Scientist: The target is a PucR family transcriptional regulator from Actinomycetes: MSPSKDLLRTAEVFLDAGGVASIAAAHLHVHRTTLYYRLSRITETTGLDLQDGLDRLTLHLAIKAAKVCGYL

The starting nanobody, numbered sequentially along its chain, is: QVQLQESGGGLVQPGGSLRLSCIASGRTLSIEIVGWFRQVPGKERTFVSGIKWSDGSTYYVNSVKGRFTISRDRAKNTVYLQMNSLKPEDTAVYYCAADLSDVESQYWGQGTQVTVSS

All structures and binding outcomes here are computed predictions, not measurements.

What happens with glutamine 106 to tryptophan, in the binder's CDR3 loop?

Colleague: That mutant ranks worse than the start, which stays our reference, the best design so far. Gln106 hydrogen-bonds to the target's His31 and Thr33. With tryptophan, the model cannot place the binder reliably; the large ring probably suits this polar spot poorly.

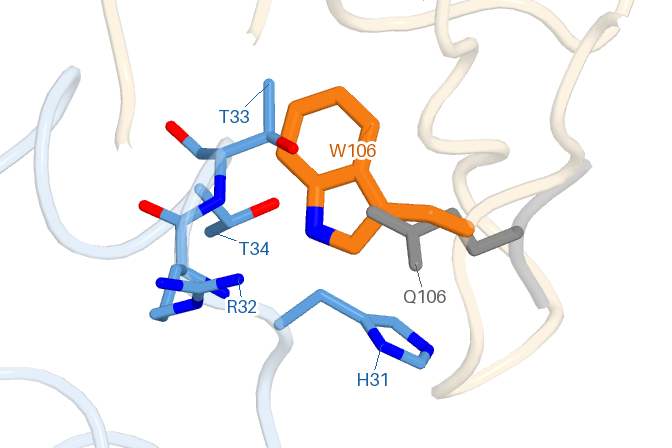
Glutamine 106 to tryptophan, with the old side chain gray, the new one orange, and target His31, Arg32, Thr33 and Thr34 blue. These views use one predicted model apiece and draw its polar contacts as dashes; the text goes by what most predictions agree on, which may be fewer bonds.

Scientist: And isoleucine 33 to tyrosine, in CDR1?

Colleague: It also ranks worse. The binder's Ile33 rests against target Thr33, Thr34 and Tyr37. The mutant has no dependable predicted arrangement, so crowding by the larger ring is only an inference.

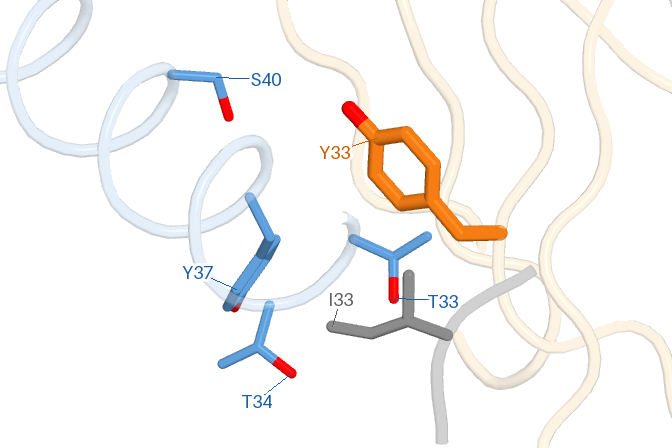
Isoleucine 33 to tyrosine, beside target Thr33, Thr34, Tyr37 and Ser40.

Scientist: What about glutamate 104 to threonine, in CDR3?

Colleague: By the model, it is less likely to bind. Glu104 has a backbone hydrogen bond with target His31, while the mutant's placement is uncertain. Threonine could make the same backbone bond, so the contacts don't explain the drop.

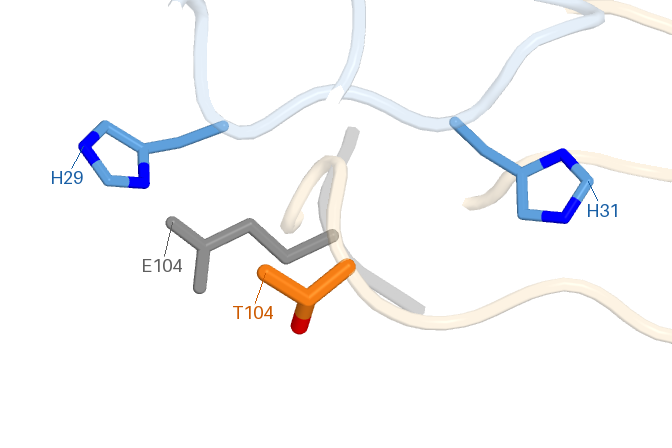
Glutamate 104 to threonine, with target His29 and His31.

Scientist: How does tyrosine 59 to phenylalanine fare, in CDR2?

Colleague: It ranks far better and becomes the reference. Removing the hydroxyl removes a hydrogen bond to the backbone of target Thr33, but the ring still lies against target Tyr36, Tyr37 and Ser40. The binder's Phe47 gains contact with target Thr33, and its Asp99 loses a bond to the backbone of target Thr34. A buried hydroxyl must shed its water and find a well-placed partner, and this one may cost more than its bond repays.

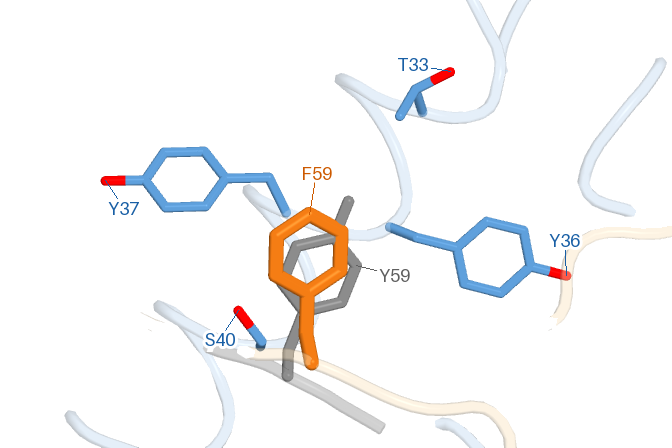
Tyrosine 59 to phenylalanine, among target Thr33, Tyr36, Tyr37 and Ser40.

Scientist: With Phe59 carried forward, what does glutamine 106 to glutamate do?

Colleague: The mutant ranks worse. Glutamate still touches target His31, but trades the hydrogen bonds to His31 and Thr33 for a salt bridge with target Arg32 and a bond to its backbone. Some contacts appear elsewhere, yet the binder's Arg45 and Tyr60 lose backbone hydrogen bonds with target Arg32 and Gln51, respectively. The new charge pair apparently fails to make up for what it disturbs.

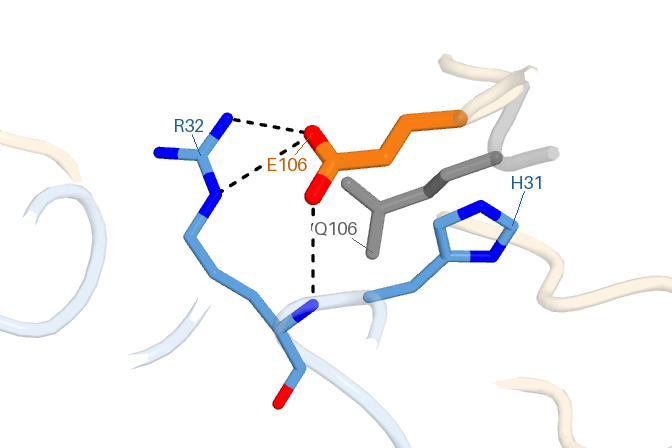
Glutamine 106 to glutamate, near target His31 and Arg32.

Scientist: Back in CDR1, what about isoleucine 33 to asparagine?

Colleague: Binding is far less likely, by the model. In this reference Ile33 contacts target Thr33 and Tyr37, whereas asparagine yields no trustworthy complex. A small polar amide is probably a poor substitute for hydrocarbon against a methyl group and an aromatic ring.

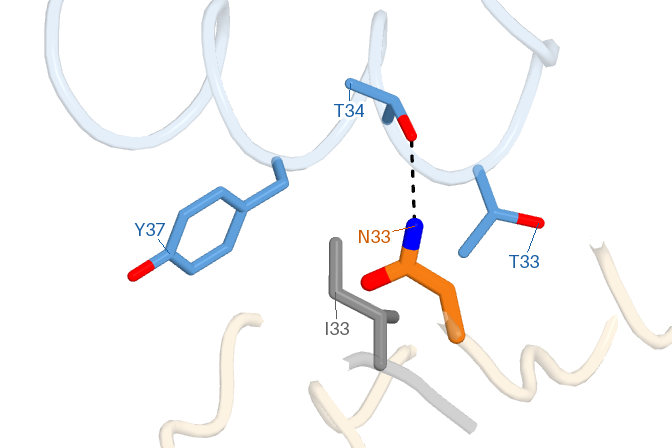
Isoleucine 33 to asparagine, with target Thr33, Thr34 and Tyr37.

Scientist: And aspartate 99 to alanine, in CDR3?

Colleague: That ranks far worse. Asp99 sits against target His31 and hydrogen-bonds to target Thr33 and Thr34. Alanine's side chain cannot accept those bonds, which may be why the model finds no convincing fit.

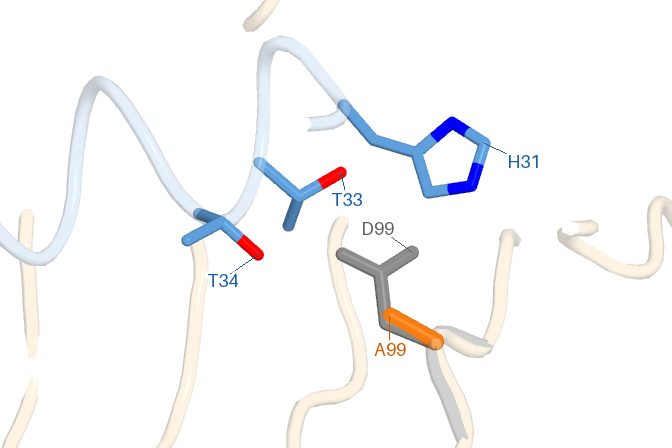
Aspartate 99 to alanine, beside target His31, Thr33 and Thr34.

Scientist: What comes of glycine 35 to aspartate, in CDR1?

Colleague: It too ranks far worse. Gly35 only grazes target Thr33, and the mutant cannot be positioned with confidence. Glycine has no side chain, so its value may lie in leaving room, which aspartate would fill with a charged group.

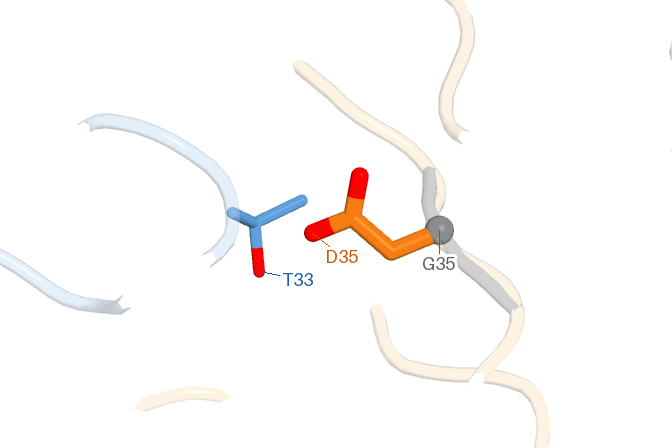
Glycine 35 to aspartate, next to target Thr33.

Scientist: How does isoleucine 33 to tyrosine do now that Phe59 is present?

Colleague: Against this reference it ranks far worse. Isoleucine's contacts with target Thr33 and Tyr37 again give way to an uncertain complex. Seeing a drop in both backgrounds suggests that tyrosine itself fits badly here.

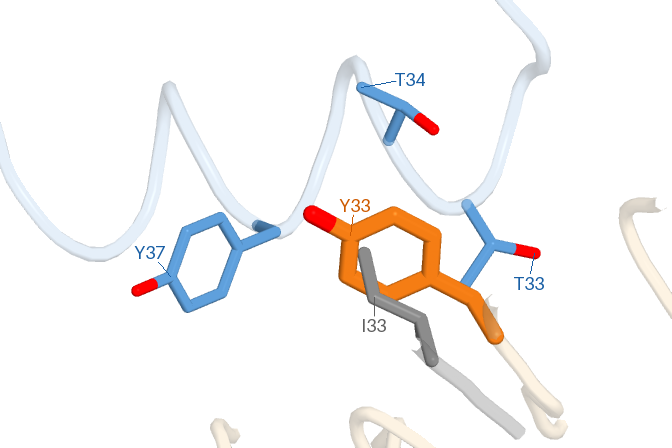
Isoleucine 33 to tyrosine, with target Thr33, Thr34 and Tyr37.

Scientist: What about valine 103 to arginine, in CDR3?

Colleague: The ranking is about the same, so the reference keeps valine. Val103 only brushes target Val30 and His31. Arginine brings its positive charge near target Arg38, while the binder's Asp99 loses its hydrogen bond to target Thr34 and its Gln106 loses one to target His31. Those changes look unfavorable, so the contacts don't account for the tolerance.

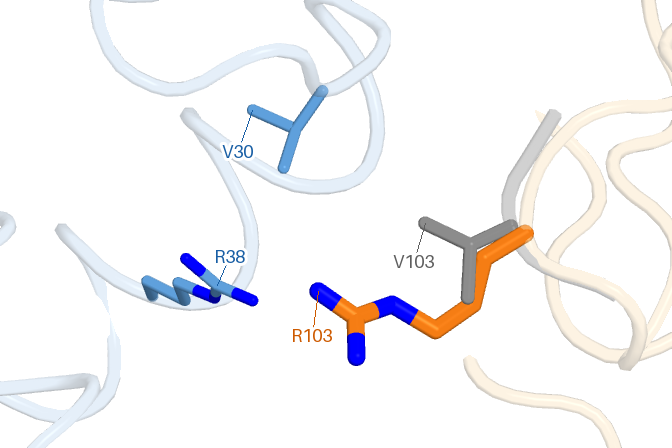
Valine 103 to arginine, near target Val30 and Arg38.

Scientist: And the binder's aspartate 99 to glutamine?

Colleague: The model makes it far less likely to bind, and settles on no reliable arrangement. Glutamine can form hydrogen bonds, but it is longer and neutral, so it may be unable to reproduce aspartate's fit beside target His31, Thr33 and Thr34.

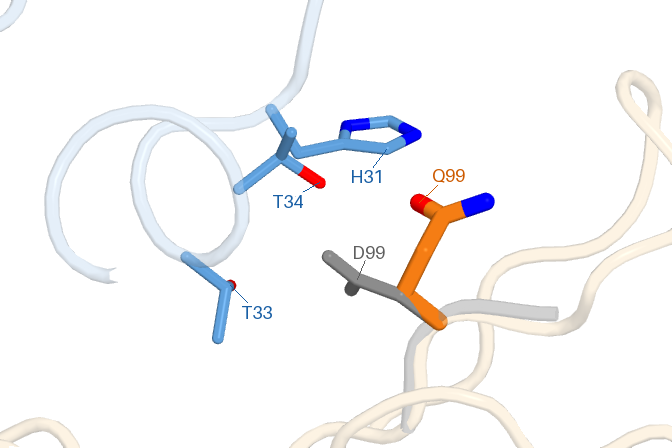
Aspartate 99 to glutamine, with target His31, Thr33 and Thr34.

Scientist: In CDR2, what does lysine 52 to asparagine do?

Colleague: It ranks roughly level with the reference, and lysine stays. Both side chains lean on target Tyr37, which suggests that the positive charge is dispensable in this design.

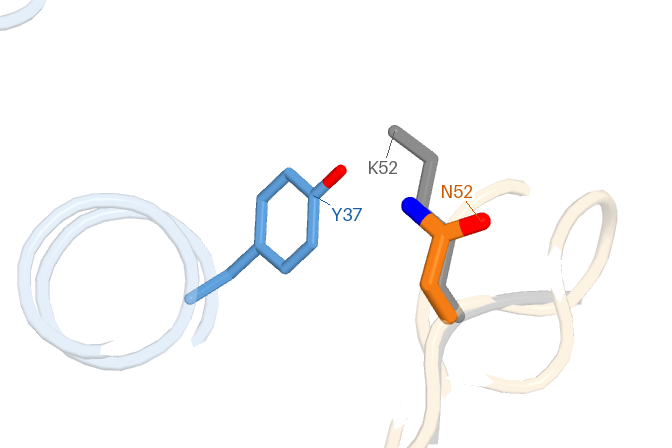
Lysine 52 to asparagine, beside target Tyr37.

Scientist: How about the binder's glycine 35 to histidine?

Colleague: This replacement ranks far worse. Where glycine just reaches target Thr33, histidine leaves the binder without a credible placement. An acid and a mostly neutral ring both fare badly, pointing to lack of space as the likely shared problem.

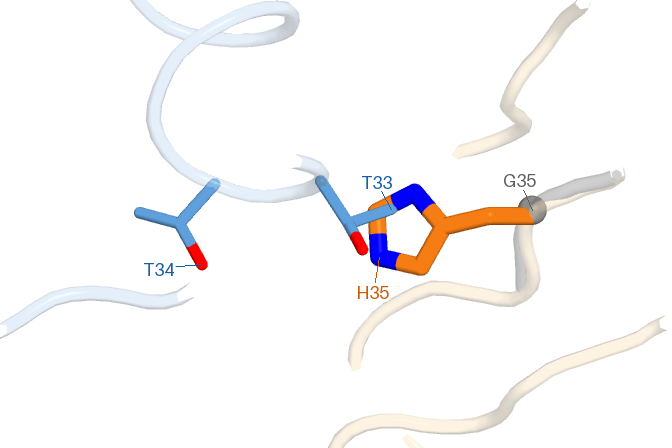
Glycine 35 to histidine, near target Thr33 and Thr34.

Scientist: What happens with serine 57 to tyrosine, in CDR2?

Colleague: It ranks better and is the new reference. Serine hardly reaches target Tyr37. Tyrosine lies along the target's helical Tyr37, Ser40, Arg41 and Glu44, hydrogen-bonding to Ser40 and Glu44, although the binder's Phe59 loses touch with Ser40. The gain plausibly comes from a ring that covers more surface while its hydroxyl finds polar partners.

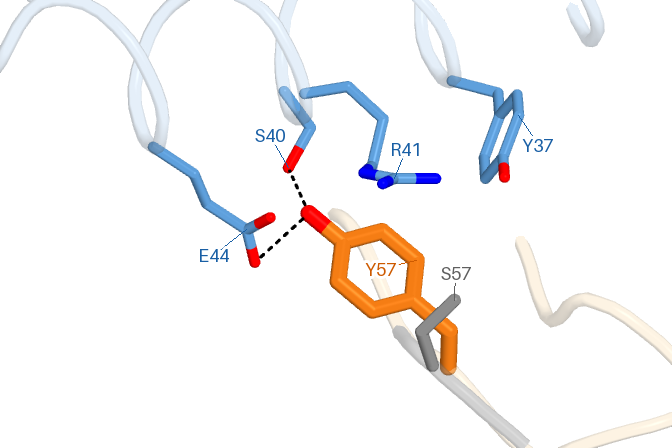
Serine 57 to tyrosine, with target Tyr37, Ser40, Arg41 and Glu44.

Scientist: Keeping Tyr57, what about the binder's phenylalanine 59 to valine?

Colleague: That mutant is less likely to bind, by the model. Phenylalanine contacts target Tyr36 and Tyr37; valine meets Tyr37, Ser40 and Arg41 but leaves Tyr36. Among other shifts, the binder's Tyr57 loses its hydrogen bond to target Ser40, and its Arg45 loses the backbone bond with target Arg32. A ring spanning both target tyrosines seems to matter more than the contacts gained elsewhere.

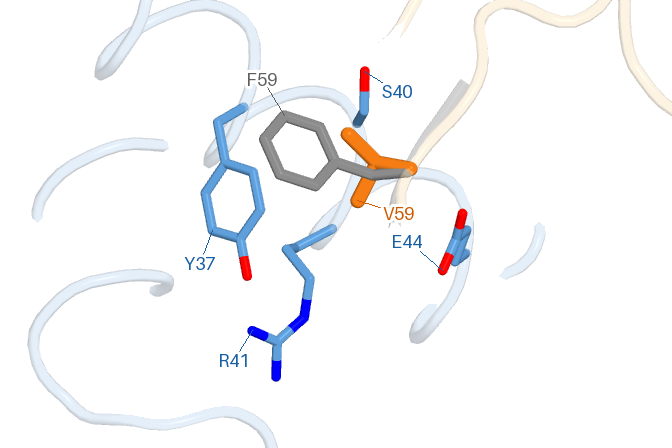
Phenylalanine 59 to valine, beside target Tyr37, Ser40, Arg41 and Glu44.

Scientist: And isoleucine 33 to leucine, in CDR1?

Colleague: By the model it is more likely to bind, so leucine joins the reference. Ile33 by now contacts only target Tyr37, whereas leucine reaches target Thr33 and Thr34 too. The binder's Lys52 gains a hydrogen bond to target Tyr37, and its Phe59 regains target Ser40. Leucine has the same size and nonpolar character but branches farther from the backbone, which may fit this surface more closely.

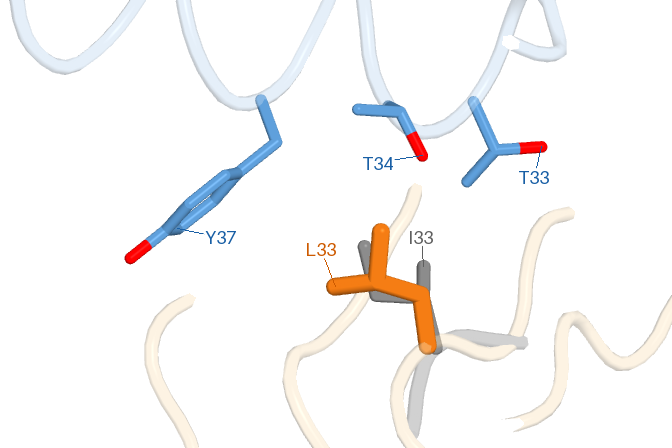
Isoleucine 33 to leucine, among target Thr33, Thr34 and Tyr37.

Scientist: With Leu33 in place, what does the binder's tyrosine 57 to serine do?

Colleague: It ranks far worse. The packing along the target helix and the hydrogen bonds to its Ser40 and Glu44 disappear, leaving a faint touch on Tyr37. This reversal supports the value of Tyr57 alongside Leu33.

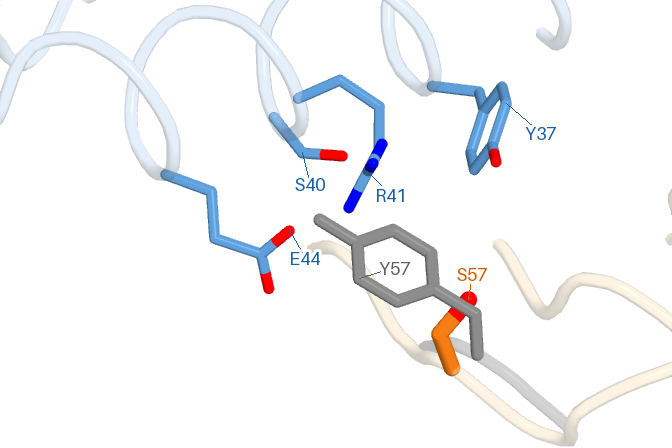
Tyrosine 57 to serine, with target Tyr37, Ser40, Arg41 and Glu44.

Scientist: What about phenylalanine 59 to arginine, in the same loop?

Colleague: Predicted binding becomes far less likely. Phe59 nestles among target Thr33, Tyr36, Tyr37 and Ser40, while arginine gives no well-defined complex. Burying a charge there is probably costly, consistent with the preference for phenylalanine over the more polar tyrosine.

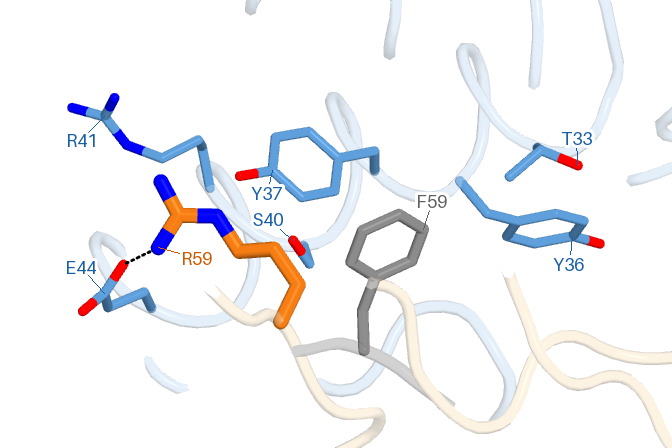
Phenylalanine 59 to arginine, with target residues including Thr33, Tyr36, Tyr37 and Ser40.

Scientist: And aspartate 99 to leucine, in CDR3?

Colleague: It ranks worse. In this reference Asp99 simply rests against target His31, without its earlier hydrogen bonds. Leucine keeps that contact, but the binder's Glu104 loses its backbone bond with His31. Aspartate may help shape the loop, since its direct contacts alone don't explain the preference.

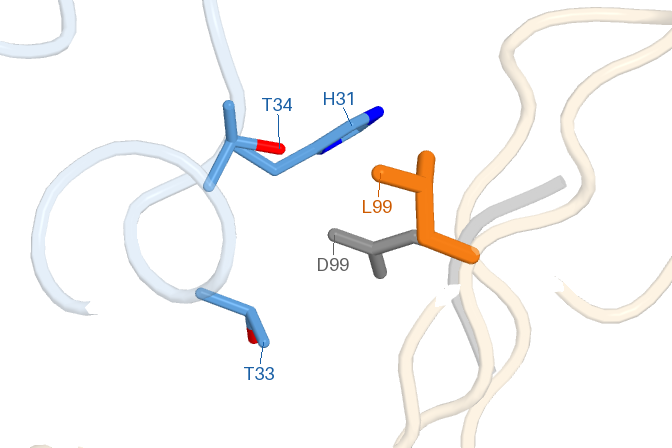
Aspartate 99 to leucine, near target His31, Thr33 and Thr34.

Scientist: Which design comes out best overall?

Colleague: The one combining tyrosine 59 to phenylalanine, serine 57 to tyrosine and isoleucine 33 to leucine. It ranks far better than the start, with moderate confidence in its predicted interface. Its sequence is: QVQLQESGGGLVQPGGSLRLSCIASGRTLSIELVGWFRQVPGKERTFVSGIKWSDGYTFYVNSVKGRFTISRDRAKNTVYLQMNSLKPEDTAVYYCAADLSDVESQYWGQGTQVTVSS

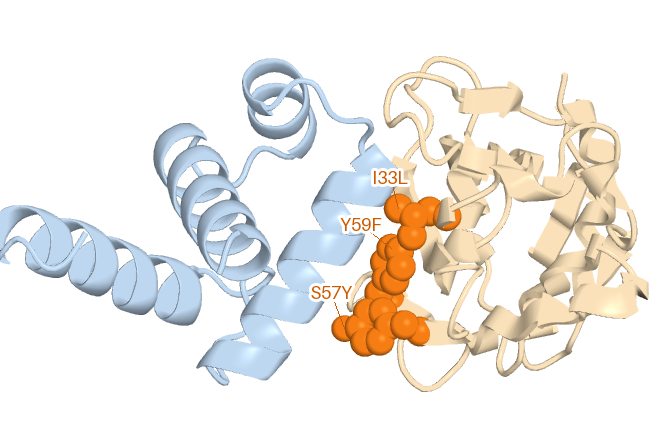
The whole final complex, with the target pale blue, the binder pale orange and the side chains that differ from the start as orange spheres.

Scientist: So what does this target want from a binder?

Colleague: The predictions favor close packing around the target's helical Tyr37. On the binder, that means leucine at 33, a nonpolar aromatic ring at 59 that also reaches target Tyr36, and tyrosine at 57 to bond with target Ser40 and Glu44. Beside target His31, they favor keeping the binder's polar Asp99, Glu104 and Gln106. The framework's Phe37, Arg45, Phe47, Tyr60, Val61 and Asn62 add contacts, though no mutant tests them, while binder positions 52 and 103 each tolerate the one replacement tried.

The predictions argue against adding a side chain at 35, tyrosine or asparagine at 33, and a hydroxyl, positive charge or small side chain at 59. They also disfavor shrinking 57 to serine, or exchanging Gln106 for a bulky ring or an acid, even one that makes a salt bridge.